The starting design is a 71-residue, three-helix minibinder against pullulanase from Sporosarcina, of which the target sequence may be a single domain.

Target: MNITQHTVSELKDPTGILTGKRYEFHLFLEFEEDDELLEEDAAGIRTIYVVDGEVDKIIASYFFKKGTEQALDFELEEQESEAVLAFCRENTEKVEETSTNN

Starting design: SMSEKERRRREAEQRFLRLAAILYKRFLTPEQFEGIMRELREAASAVPPDNVIMQEILEAFREKAEALAAQ

All structures and outcomes here are computed predictions, with no experimental confirmation.

The binder sits mainly on a loop of the target. From helix 1, Leu17 rests on target Pro14 and Thr15, and Tyr24 on target Ile17. From helix 3, Ile53 meets target Leu11, Asp13 and Leu18, Ile57 meets target Leu18, and Phe61 meets target Ile17. Binder Val52 lies against target Ile48 and Ile59. Binder Glu56 touches target Leu18 and Ile59 and forms a salt bridge with Arg22 on a target strand.

## Mutant 1: K25M

The way I read the prediction, K25M is a loss for binding. Binder Lys25, in helix 1, has no stable target contact, and with methionine there the binder cannot be placed reliably. The contacts do not explain why, and Lys25 stays.

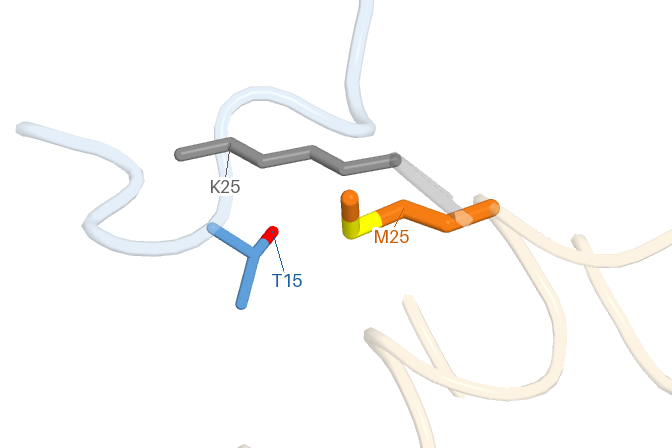
K25M near target Thr15, with the old side chain in gray, the new one in orange and the target in blue. Here and below, any dashes link polar atoms that lie close in one sampled model; the text counts only contacts that most of the models share.

## Mutant 2: F33Y

For F33Y, the predicted call is better. Neither ring at this helix 2 position holds a target contact. Elsewhere, binder Ala21 settles onto target Thr15 while binder Phe61 leaves target Ile17, so the added hydroxyl may act by adjusting how the helices sit. F33Y is carried forward.

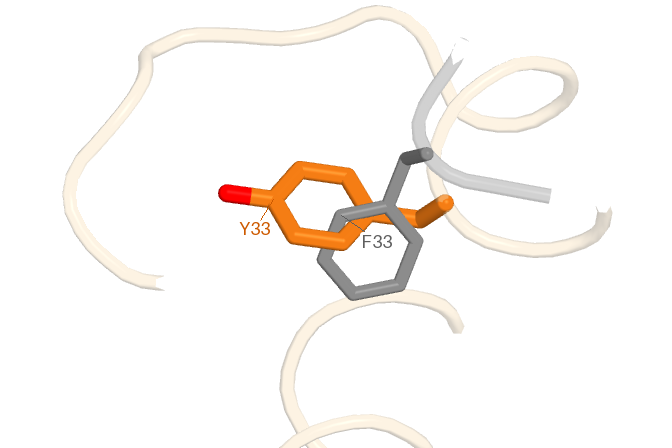
F33Y, with the old binder laid onto the new pose and no target residue close enough to draw.

## Mutant 3: I57V

In the model, the I57V mutant seems to bind less strongly than the best design so far. Binder Ile57, in helix 3, lies against target Thr15 and Leu18, whereas valine leaves the pose uncertain. One carbon fewer may underfill this spot, and Ile57 stays.

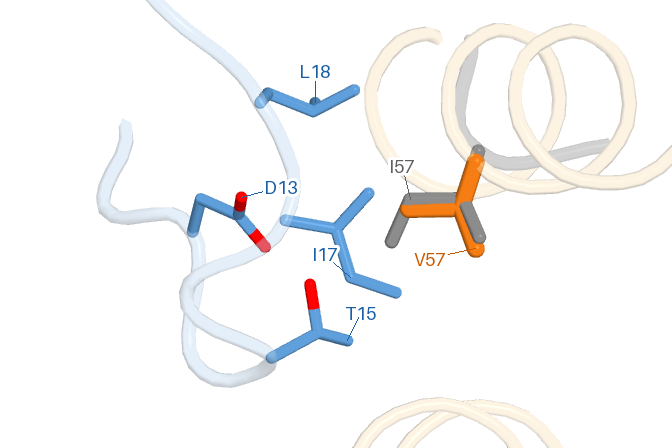
I57V with target Asp13, Thr15, Ile17 and Leu18.

## Mutant 4: E56D

When E56D goes into the binder, predicted affinity holds. The shorter aspartate keeps the salt bridge to target Arg22 and the contact with Leu18, but gives up glutamate's packing against Arg22 and Ile59. Binder Val52 also leaves target Ile59, so that packing appears dispensable. The mutation is not kept.

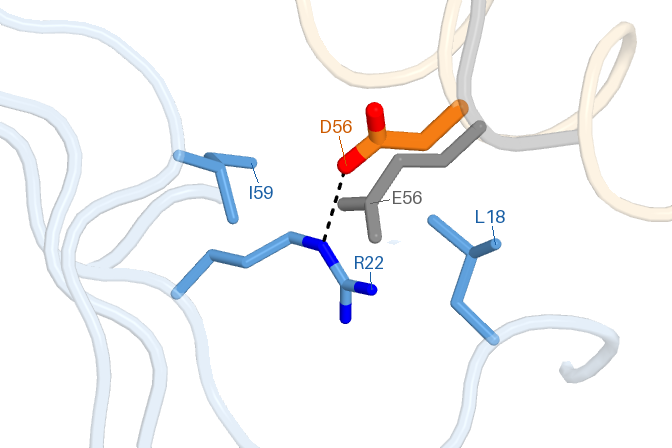
E56D with target Leu18, Arg22 and Ile59.

## Mutant 5: A21Q

The computed effect of A21Q on binding is negative. Binder Ala21, in helix 1, rests on target Thr15. Glutamine keeps that contact and adds a hydrogen bond to the Thr15 backbone, while binder Phe61 regains target Ile17. Confining a long polar side chain may cost more than these contacts return. Ala21 stays.

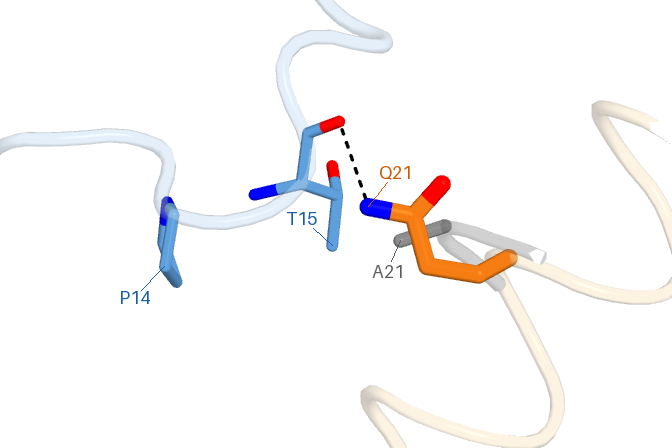
A21Q with target Pro14 and Thr15.

## Mutant 6: I53Q and E56D

From what the model says, I53Q with E56D likely diminishes binding greatly. Beforehand, binder Ile53 touches target Asp13 and Leu18, and binder Glu56 pairs with target Arg22. Afterward, no dependable pose emerges. Since E56D alone is neutral, the likely cause is polar glutamine facing the hydrophobic Leu18, though a joint effect is possible. Neither mutation is kept.

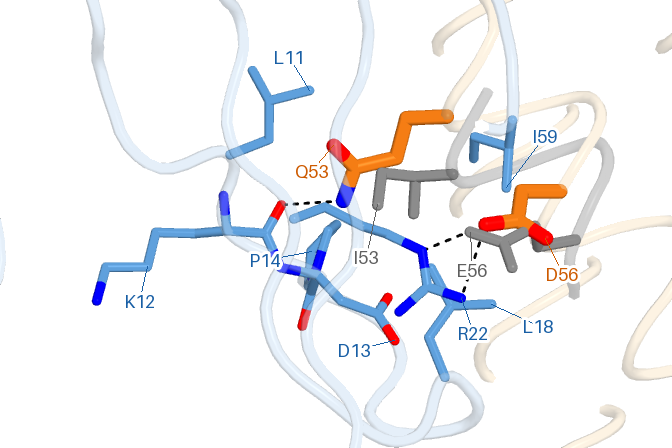
I53Q and E56D with target residues including Leu11, Asp13, Leu18, Arg22 and Ile59.

## Mutant 7: I53F

For I53F, the predicted call is worse. Phenylalanine retains isoleucine's contacts with target Asp13 and Leu18 and also reaches Leu11, Lys12 and Arg22. Binder Tyr24, Val52 and Ile57 pick up target Gly16, Ala60 and Asp13, respectively. However, binder Leu17 and Ala21 both lose target Thr15, and binder Glu56 stops packing against target Arg22. The bulky ring may shift the binder at the expense of helix 1. Ile53 stays.

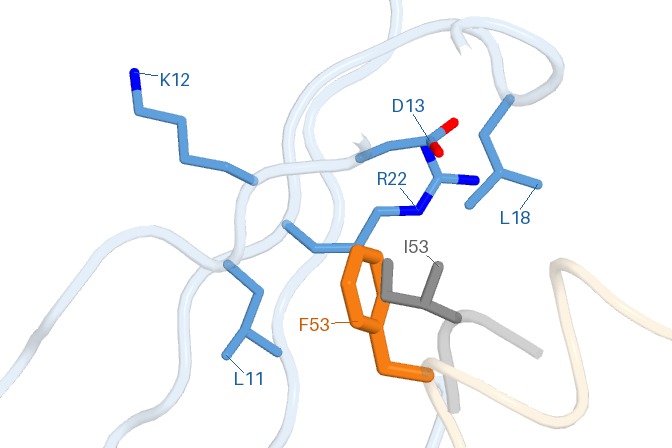
I53F with target Leu11, Lys12, Asp13, Leu18 and Arg22.

## Mutant 8: A60V

As modelled, the A60V mutant seems to bind about as strongly as the best design so far. Binder Ala60, in helix 3, only grazes target Ile17, and valine brushes both Ile17 and Leu18. Binder Phe61 regains target Ile17 while binder Ala21 and Ile57 lose target Thr15, perhaps an even trade. The mutation is not kept.

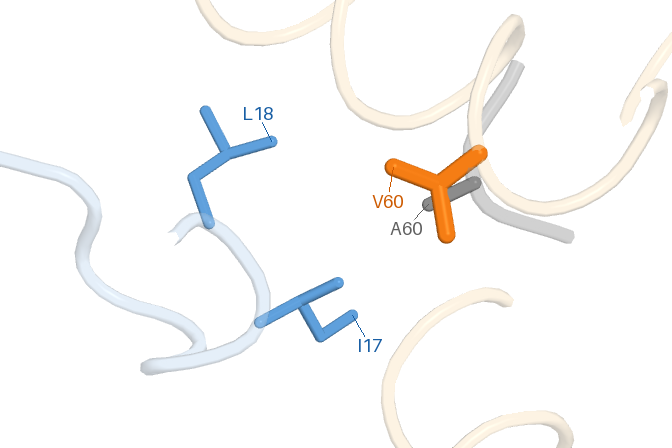
A60V with target Ile17 and Leu18.

## Mutant 9: A46P and E56A

When A46P and E56A go into the binder, predicted affinity rises. Position 46, in a binder loop, has no lasting target contact before or after. Binder Ala56 keeps target Leu18 but loses Ile59 and Arg22, salt bridge included. Binder Val52 trades target Ile59 for Leu11, and binder Ile53 gains target Lys12.

Proline may stiffen the binder loop, and alanine may favor helix 3 and let it settle against the target loop. Neither is tested alone, so the credit belongs to the pair. Both are carried forward.

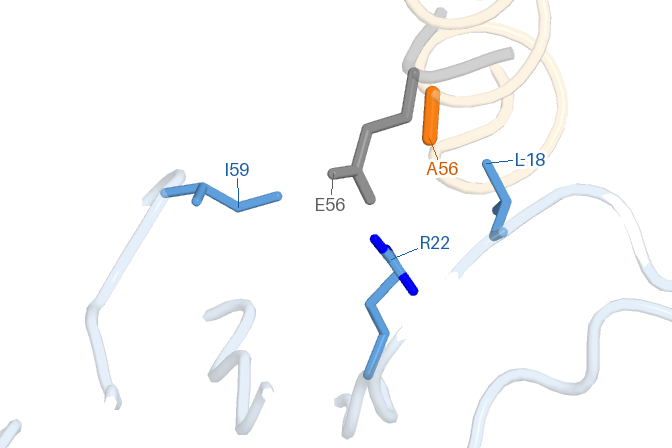
E56A with target Leu18, Arg22 and Ile59.

## Mutant 10: A69K

The computed effect of A69K on binding is positive. Position 69 lies near the end of binder helix 3, where neither residue steadily touches the target. A positive charge might suit this acidic target or nearby binder glutamates, but no contact shows that. A69K is carried forward.

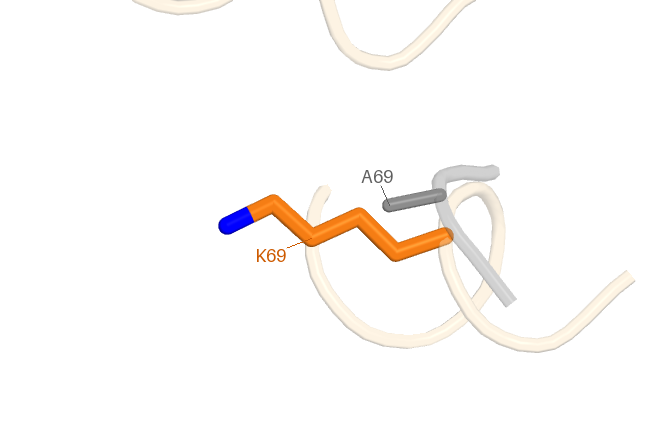
A69K, with no target residue near enough to draw.

## Mutant 11: A65R

According to the model, A65R likely weakens binding by a wide margin. Neither alanine nor arginine at this helix 3 position makes a lasting target contact. Binder Phe61 regains target Ile17, which does not account for the loss. Added positive charge is evidently no general recipe, and Ala65 stays.

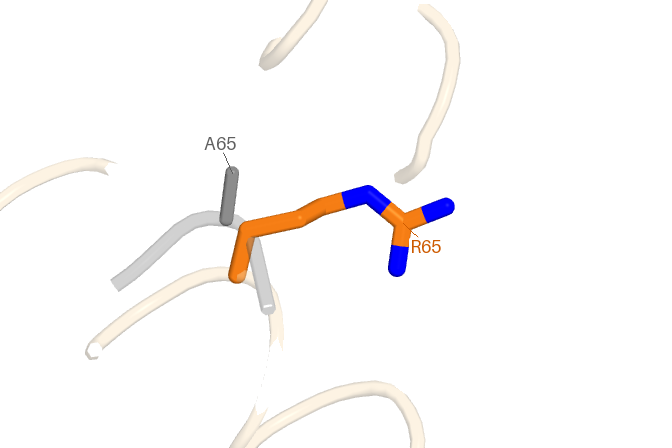
A65R, with no target residue within drawing range.

## Mutant 12: I57M

As I see it, I57M is a large predicted loss for binding. Binder Ile57 sits on target Leu18, and methionine leaves the complex without a reliable arrangement. With both the shorter valine and the flexible methionine faring worse, the site probably needs isoleucine's size and branching together. Ile57 stays.

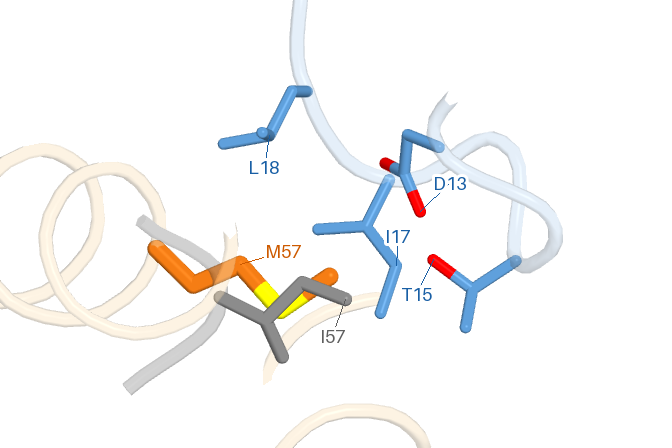
I57M with target Asp13, Thr15, Ile17 and Leu18.

## Mutant 13: E66L

For E66L, the predicted call is far worse. This helix 3 position has no stable target contact with either residue, so the interface offers no explanation. Leucine may remove a useful charge pairing within the binder or expose a hydrophobic patch. Glu66 stays.

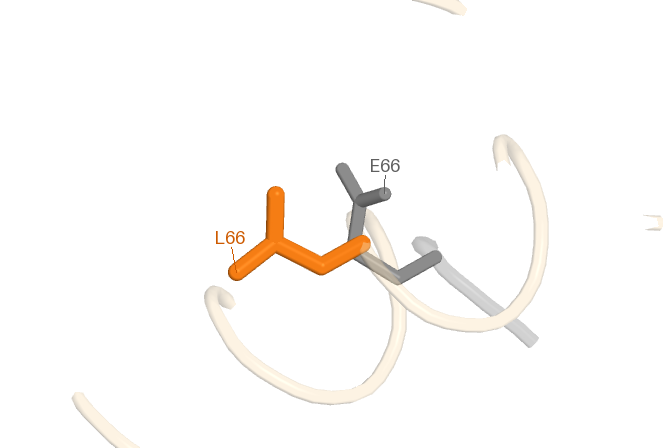
E66L, with no target residue close enough to show.

## Mutant 14: R9D

In the model, the R9D mutant seems to bind far less strongly than the best design so far. Neither residue steadily engages the target from this spot in helix 1. Aspartate is a poor helix former and adds negative charge against an acidic target, but the contacts support neither explanation directly. Arg9 stays.

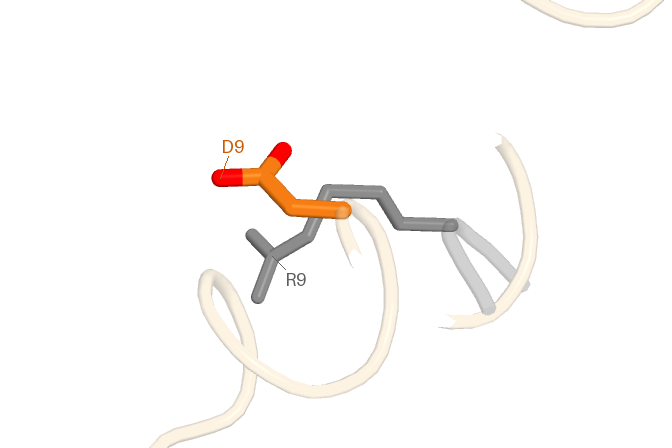
R9D, with no target residue near enough to appear.

## Mutant 15: L28E

When L28E goes into the binder, predicted affinity falls. Position 28, in the loop after helix 1, holds no target contact in either form. The effect is presumably indirect, perhaps through a charge disturbing the binder's own hydrophobic packing. Leu28 stays.

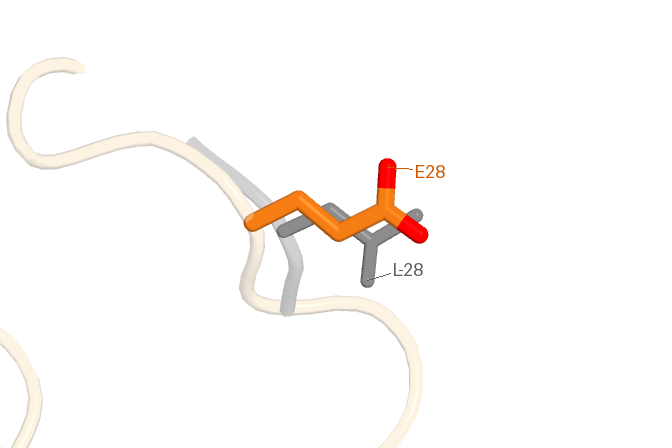
L28E, with the target too distant to draw.

## Mutant 16: E13Y and E34P

The computed effect of E13Y with E34P on binding is neutral. These binder positions, in helices 1 and 2, lack lasting target contacts both before and after. The pair appears tolerated, although the separate effects are unknown. Neither is kept.

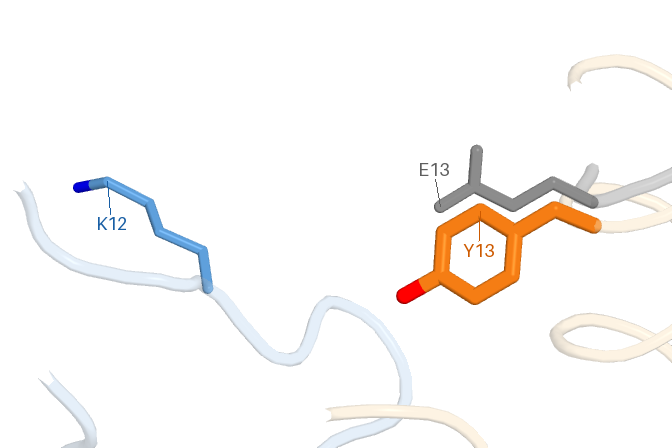
E13Y with target Lys12.

## Mutant 17: A21H

From what the model says, A21H likely diminishes binding. Like glutamine, histidine keeps alanine's contact with target Thr15 and adds a hydrogen bond to its backbone. Both larger residues make that bond and fare worse, which suggests that a small side chain matters more here. Ala21 stays.

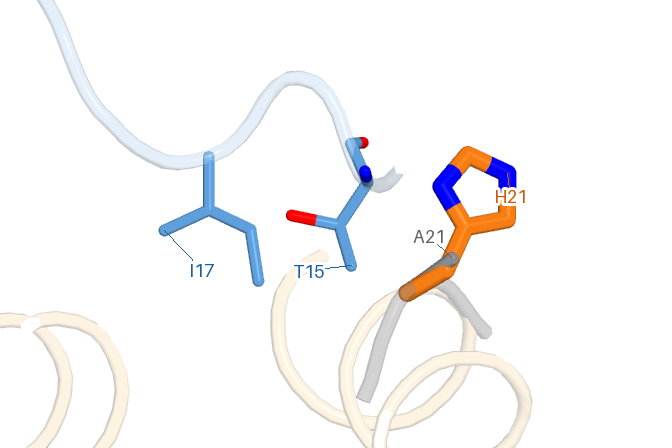
A21H with target Thr15 and Ile17.

## The overall best design

Mutant 10 is the overall best, carrying F33Y, A46P, E56A and A69K. It is predicted to bind far better than the starting design, and its interface is modelled with confidence.

Final design: SMSEKERRRREAEQRFLRLAAILYKRFLTPEQYEGIMRELREAASPVPPDNVIMQAILEAFREKAEALKAQ

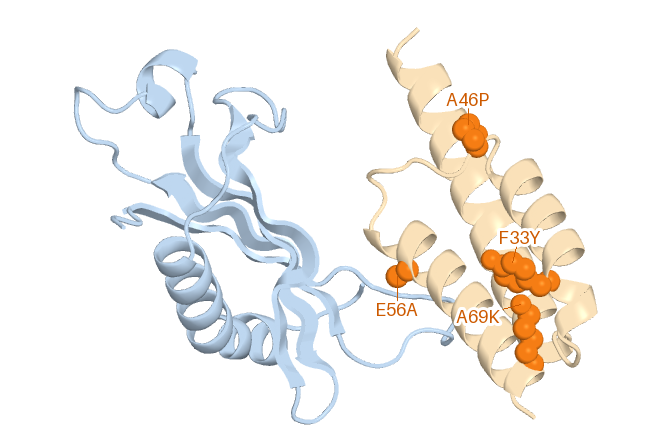
The whole final complex, with the target in pale blue, the binder in pale orange and the side chains that differ from the start as orange spheres.

## What this target wants

The predictions favor a compact, largely hydrophobic face fitted to the target loop from Leu11 to Leu18. On binder helix 1, Leu17 covers target Pro14 and Thr15, a small Ala21 sits on target Thr15, and aromatic Tyr24 meets target Ile17. On helix 3, Val52 touches target Leu11 and Ile48, Ile53 spans target Leu11 to Asp13, and Ile53, Ala56 and Ile57 converge on target Leu18. Binder Leu17, Tyr24 and Val52 are never varied, so their preferences remain open.

Among the residues tried, the predictions favor isoleucine at binder positions 53 and 57 and alanine at 21. Position 56 tolerates a shorter acid and, at least alongside Pro46, does well as alanine with no salt bridge. Away from the interface, they favor Tyr33 and Lys69, along with the original Arg9, Lys25, Leu28, Ala65 and Glu66.

They disfavor larger polar residues at 21, an aromatic ring or probably a polar side chain at 53, and a shorter or unbranched one at 57. Extra contacts or a new hydrogen bond are not enough on their own to improve predicted binding.